The starting design is a 74-residue helical minibinder set against a NadR/Ttd14 AAA domain-containing protein from a Flavobacteriales bacterium. All structures and binding effects described here are computed predictions; none has been measured.

Target sequence: MEKFVITGAPGTGKTSIINHLKTKGYNCVDEISREIISEQIASDGEILPWKNLSAFSERVFKLRESQLINSKNTLIFFDRGIVDIDAYMKLDRLEIPKHLEESIKKNRYNTEVFYTPIWKEIYINDEERKESIEQAKQIEKKILSSYTLYDYQLIKVPKGNVEERANFILSHIKKNRNIAIN

Starting binder: SERERLLELIRKAASTSSLMNHVIIYIYELTGDEKLRKDMYDAYEKGVKENGEPPSKEEADELTRAIREVLAEN

Predicted starting complex, target first:
């Protein structure tokens, strides 16, 4: 399986790693939620988390599901996966529709899922920021729990600059596969 | 002020959606405004803790416009 998810709490550098991989010529699928949010804000649309969370979650899920199903069997990195939507719906106390749960079980990424952990250097160390770190940890915990629930193996991306983090991912993949991009 | 109203609306929306965290990052990436980022996170955190009343339909539409206006200024 050549379809790898990179996940993590917001603000942990995930998007920067994805962008770096793109500059190195790797196939990457961008996060869709921000694209939908941007489109709906520009058009005064209704499919926004603060307007219709269930419809938003379904739209994001369907687009990511389609990307997973229709992607070629080549090395591809996904900026979050369909399992992330399970995590966010549970954080917001939404019941996961049965068809989404069934789709997650059926449509698989590589068993190894990379995640960008929270660390203190991301957040300014003051009284007002302690609660922000705690909330990010709650999101991280739910994401990791959802991936574990669906039998994925979580691989922590170590601290470092964007290049070091991207190289960790690539090196890990090379150890498990005989594929090189060049 | 426009900034104050935006923060009030983010605070309300945060009580009903953890995805507001992604919205704040989106706004920061487009504006580069570090003070706004801090203020939005503070409002978000307060909204989550309060677990208060969700925004009305009118307030939700207002939030969308407020975000668009902030982005248009930058």
């Amino acid at each position: 399986m050549e379809k790898f998810v990179i996940t993590g709490a917001p603000g942990t550098g995930k998007t920067s790693i994805i962008n770096h991989l793109k500059t190195k010529g790797y196939n990457c699928v961008d996060e869709i939620s921000r694209e939908i949010i941007s489109e709906q804000i520009a058009s005064d649309g209704e499919i926004l988390p603060w307007k219709n969370l269930s419809a938003f979650s379904e739209r994001v899920f369907k687009l990511r599901e389609s990307q997973l199903i229709n992607s070629k069997n080549t090395l591809i990195f996904f900026d979050r996966g369909i399992v992330d939507i399970d995590a966010y719906m549970k954080l917001d106390r939404l019941e996961i529709p049965k068809h989404l749960e069934e789709s997650i079980k059926k449509n698989r990424y590589n068993t190894e899922v990379f995640y960008t952990p929270i660390w203190k250097e991301i957040y300014i160390n003051d009284e007002e920021r302690k609660e922000s770190i705690e909330q990010a940890k709650q999101i991280e915990k739910k994401i990791l729990s959802s991936y574990t629930l669906y039998d994925y193996q979580l691989i922590k991306v170590p601290k470092g600059n964007v290049e070091e983090r991207a190289n960790f991912i690539l090196s890990h993949i090379k150890k498990n596969r005989n594929i090189a991009i060049n | 002020s426009e900034r104050e109203r935006l923060l009030e609306l983010i605070r309300k929306a945060a009580s009903t959606s953890s995805l507001m965290n992604h919205v704040i990052i989106y706004i920061y990436e487009l504006t580069g405004d570090e003070k706004l980022r801090k203020d939005m996170y503070d409002a978000y955190e307060k909204g989550v803790k309060e677990n208060g009343e969700p925004p009305s339909k009118e307030e939700a539409d207002e939030l969308t416009r407020a975000i668009r206006e902030v982005l248009a200024e930058n």

Binder helix 2 runs across the site, with S18 hydrogen-bonded to target D92 and E29 forming a salt bridge with target R34. Helix 3 lies along target E131, S132 and Q135, while helix 4 covers target I41 and W50. Each round mutates the incumbent, the design leading at that point.

## Round 1: R68V

With R68V in helix 4, predicted binding is weaker. The arginine forms a salt bridge with target D44 and a hydrogen bond to the backbone of target I41. Valine can do neither and only grazes that isoleucine, which probably explains the loss.

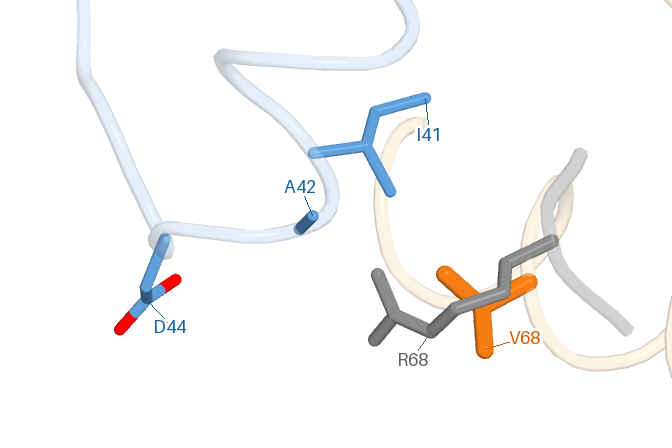
R68V beside target I41, A42 and D44, with the old side chain gray, the new one orange and target residues blue. In every panel, a dashed line is a polar contact in that particular model; only those that persist from model to model count as bonds in the text.

## Round 2: T16N and I25W

T16N and I25W together are predicted to be tolerated, without gain, so the starting design stays. Binder position 16 remains peripheral. The tryptophan keeps the isoleucine's contact with target P10 and extends to G11, apparently a small return on so much bulk.

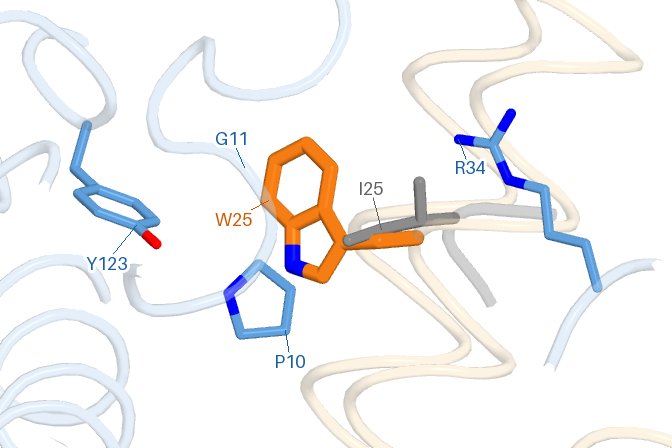
I25W near target P10, G11, R34 and Y123.

## Round 3: L19M and H22F

Combining L19M and H22F in helix 2 increases predicted affinity, and this design becomes the incumbent. Both old side chains only skim the target. The flexible methionine settles among target P49, L53, F56, S57 and Y88, while the phenylalanine lies against target E31, S33 and Y88. Better burial of a largely hydrophobic patch is the likely reason, though this round cannot divide the credit.

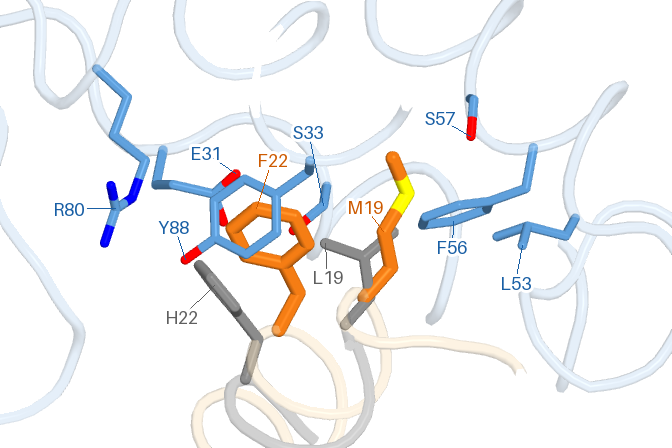
L19M and H22F among target E31, S33, L53, F56, S57, R80 and Y88.

## Round 4: F22Y and E29T

F22Y with E29T is expected to reduce affinity. The tyrosine still meets target E31 but loses S33 and Y88, perhaps because its hydroxyl is hard to accommodate. Threonine stays against target R34 but cannot keep the salt bridge. Either mutation could be responsible.

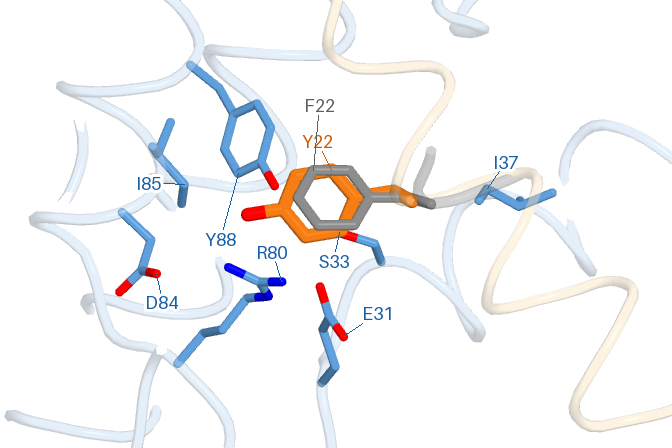
F22Y with target E31, S33, R80, D84 and Y88.

## Round 5: T16Y and M20I

The pair T16Y and M20I is predicted to be damaging. The tyrosine rests on target L53, and the isoleucine adds target P49 to the methionine's contact with W50. These gains do not explain the result.

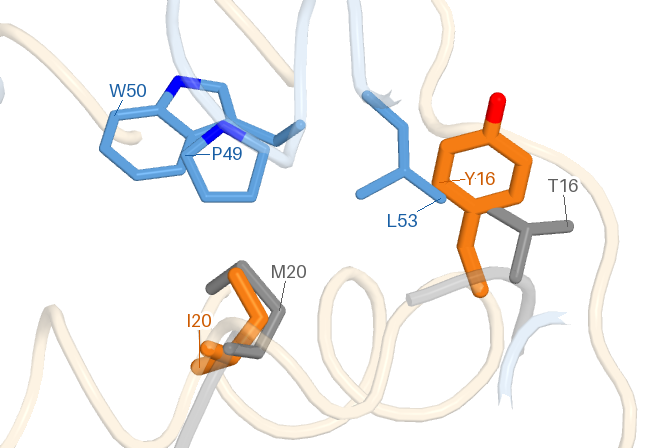
M20I and T16Y beside target P49, W50 and L53.

## Round 6: S18Y

S18Y leaves predicted affinity about the same and is not kept. The ring reaches target L91 and I139, but the serine's side-chain hydrogen bond to target D92 goes, leaving the backbone one. New hydrophobic contact may roughly offset the polar loss.

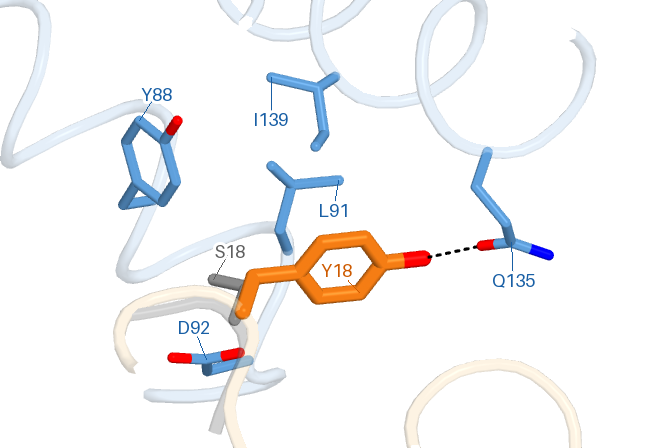
S18Y near target Y88, L91, D92, Q135 and I139.

## Round 7: D61E

Predicted binding is essentially unchanged by D61E, and the incumbent stands. The aspartate pairs with target K51 but also sits near the like-charged target E46. Glutamate gives up both the attraction and the repulsion, which may cancel.

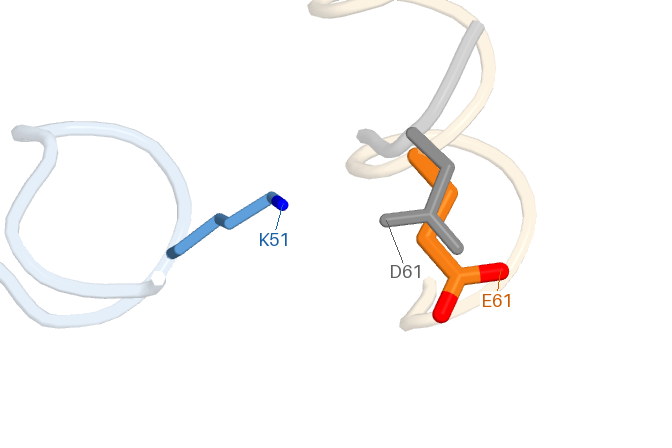
D61E beside target K51.

## Round 8: N21D

N21D is predicted to be neutral and is not carried forward. Aspartate keeps the contact with target P10, adding a salt bridge to target R80 and a hydrogen bond to target Y88. The cost of stripping water from a carboxylate could consume what those bonds provide.

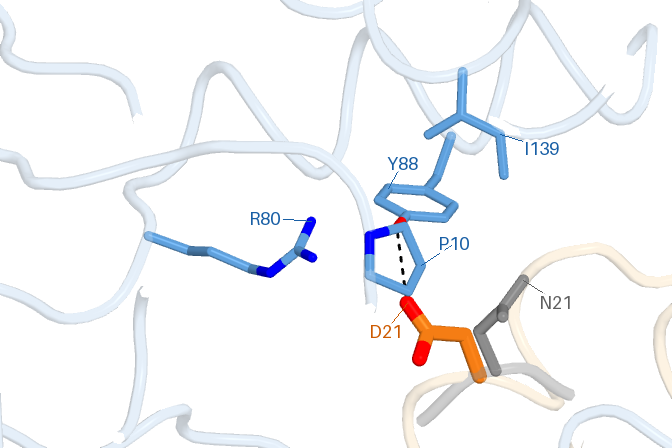
N21D among target P10, R80, Y88 and I139.

## Round 9: E45Y and A60W

Predicted affinity decreases with E45Y and A60W. The glutamate hydrogen-bonds to target S132 and lies against Q135, whereas the tyrosine meets only target E131. At binder position 60, tryptophan still touches target W50, but the backbone hydrogen bond is gone. Helix 2 also loses contacts with target L53, F56 and Y88, suggesting that the added bulk disturbs how the binder sits.

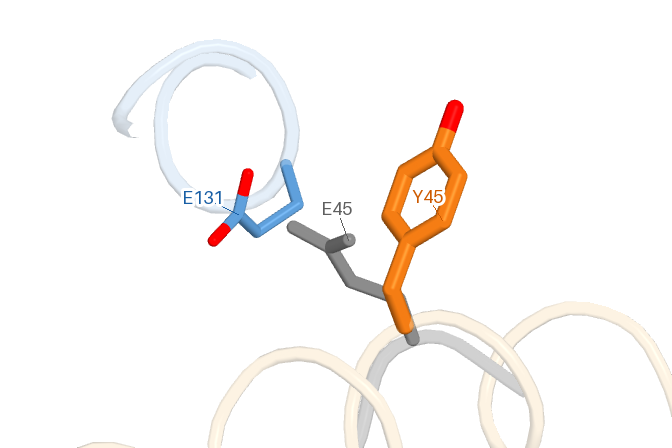
E45Y beside target E131, with the old binder superimposed on the new pose.

## Round 10: V23W and K49G

V23W with K49G makes predicted binding much weaker. Tryptophan keeps the valine's partners, target I37, P49 and W50, and adds S33 and F56. However, binder S17, S18 and M19 lose target L53, Y88 and P49 respectively, as though the ring props that end of helix 2 away. Glycine removes a faint contact with target E131 and may also destabilize helix 3.

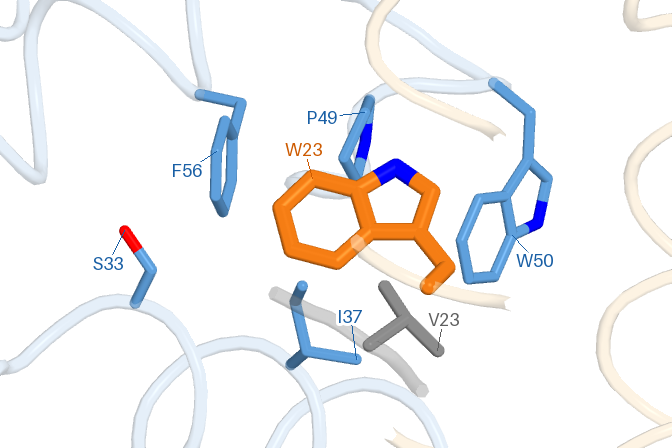
V23W among target S33, I37, P49, W50 and F56.

## Round 11: Y26R and V48Y

Y26R and V48Y jointly make little difference to predicted affinity, so neither is retained. Arginine hydrogen-bonds to target S38 and the backbone of R34, but loses the old ring's contact with target I41. Binder Y48 leaves target Q135 and merely brushes L91 and D92. The trades seem to balance.

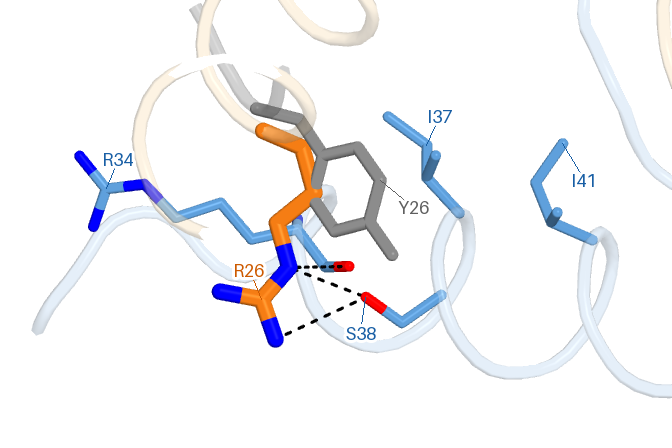
Y26R alongside target R34, I37, S38 and I41.

## Round 12: M19L

The reversion M19L is expected to reduce affinity. Leucine still reaches target P49, L53, F56 and Y88 but misses S57, and binder V23 loses target I37 and P49. With binder F22 unchanged, this isolates a contribution from the methionine, whose longer, unbranched chain probably fits the pocket better.

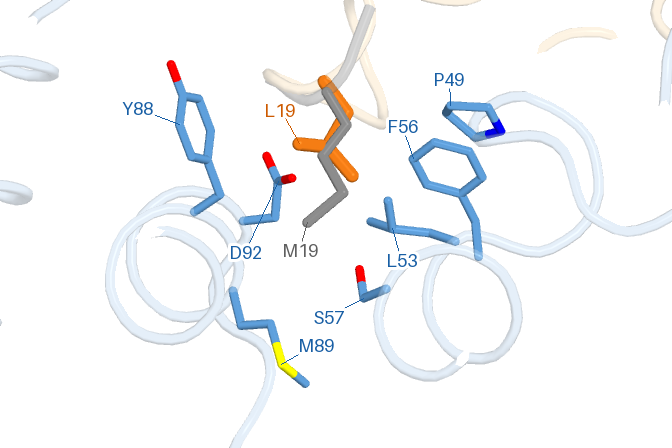
M19L surrounded by target P49, L53, F56, S57 and Y88.

## Round 13: I25E

I25E is predicted to be advantageous and joins L19M and H22F in the incumbent. Neither side chain holds a persistent contact with the target, so direct interactions offer no explanation. Glutamate may simply suit an exposed position, or feel a distant attraction to target R34.

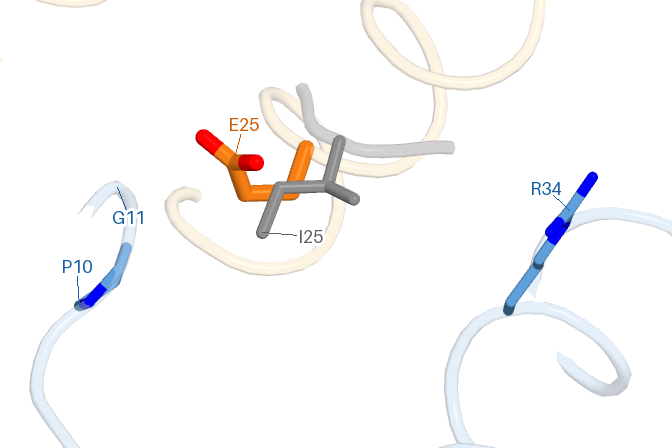
I25E with target P10, G11 and R34.

## Round 14: V48A and R68K

Predicted binding is stronger with V48A and R68K, and both are carried forward. Alanine keeps the valine's contact with target Q135. Lysine preserves the bonds to target D44 and the I41 backbone that valine gives up in round 1. The gains lie elsewhere: binder S17 now hydrogen-bonds to the backbone of target P49, and binder N21 to target Y88. A subtle resettling may be the cause, but neither mutation can be credited alone.

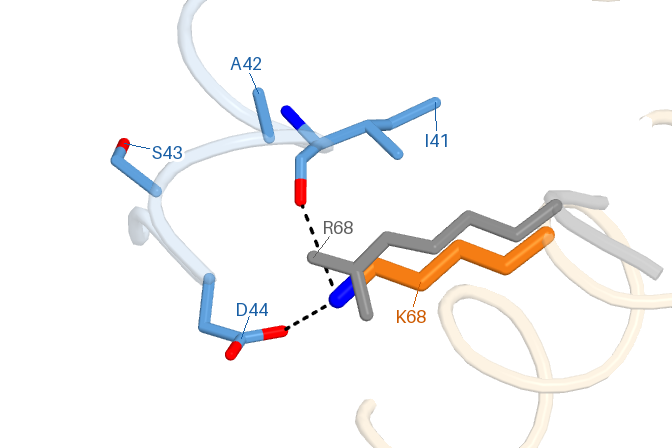
R68K beside target I41, A42, S43 and D44.

## Round 15: N21I

N21I lowers predicted affinity. Isoleucine cannot reproduce the asparagine's hydrogen bond to target Y88, and instead meets target S132 and Q135 while keeping P10. The binder shifts, taking its S17 away from target P49 and L53 and its S18 away from target Y88. Given that aspartate is tolerated, a small polar residue here seems to help position helix 2.

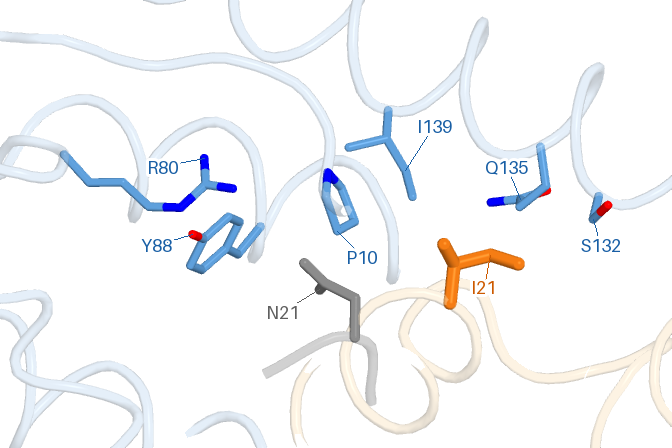
N21I among target P10, R80, Y88, S132, Q135 and I139.

## Round 16: N21Y and V23F

Together, N21Y and V23F are predicted to be severely damaging. The tyrosine exchanges target Y88 for A136 and I139, while the phenylalanine exchanges target P49 for I37 and I41. Binder S17 and S18 suffer the same losses as in round 15. Both rings may be too large for their sites, though their effects are not separated.

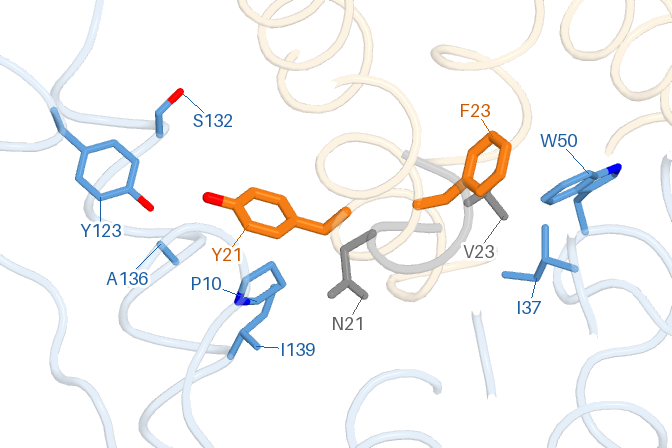
N21Y and V23F with target P10, I37, W50, A136 and I139.

## The final design

The best design overall comes from round 14 and carries L19M, H22F, I25E, V48A and R68K. Its predicted binding is much stronger than that of the starting design, and its interface is modelled with confidence.

Final binder: SERERLLELIRKAASTSSMMNFVIEYIYELTGDEKLRKDMYDAYEKGAKENGEPPSKEEADELTRAIKEVLAEN

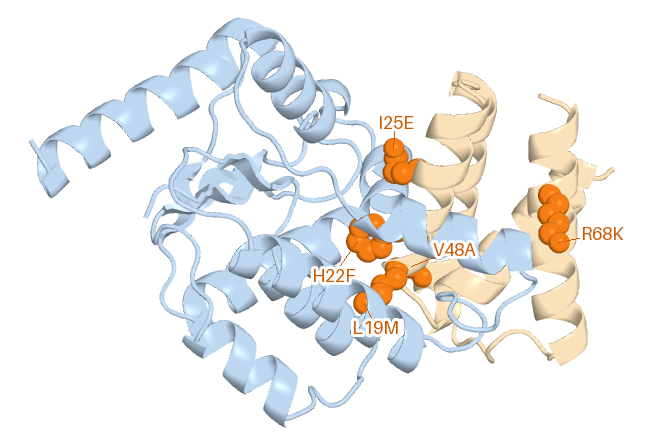
The whole final complex, with the target pale blue, the binder pale orange and side chains that differ from the start as orange spheres.

## What this target wants

The predictions favor an interface centered on binder helix 2. Methionine is preferred to leucine at position 19, in the pocket around target L53, F56 and Y88, and phenylalanine at 22 accompanies it well, although it is never tested alone. A small polar residue at 21 can hydrogen-bond to target Y88, and glutamate is preferred to isoleucine at 25, away from direct contact.

On helix 4, which covers target W50 and I41, the predictions favor a long, positively charged side chain at 68 that reaches target D44. The favored design also keeps binder E29 against target R34, binder E45 against target S132, and alanine at 48 and 60, though the evidence there comes from paired mutations. Binder positions 18, 26 and 61 appear more forgiving.

The predictions argue against valine at 68 and isoleucine at 21 and, less directly, against aromatics at 23, which feature in both of the largest predicted losses. Extra contact from a bigger side chain does not appear to pay when it loosens binder residues 17 to 19 from target P49, L53 and Y88.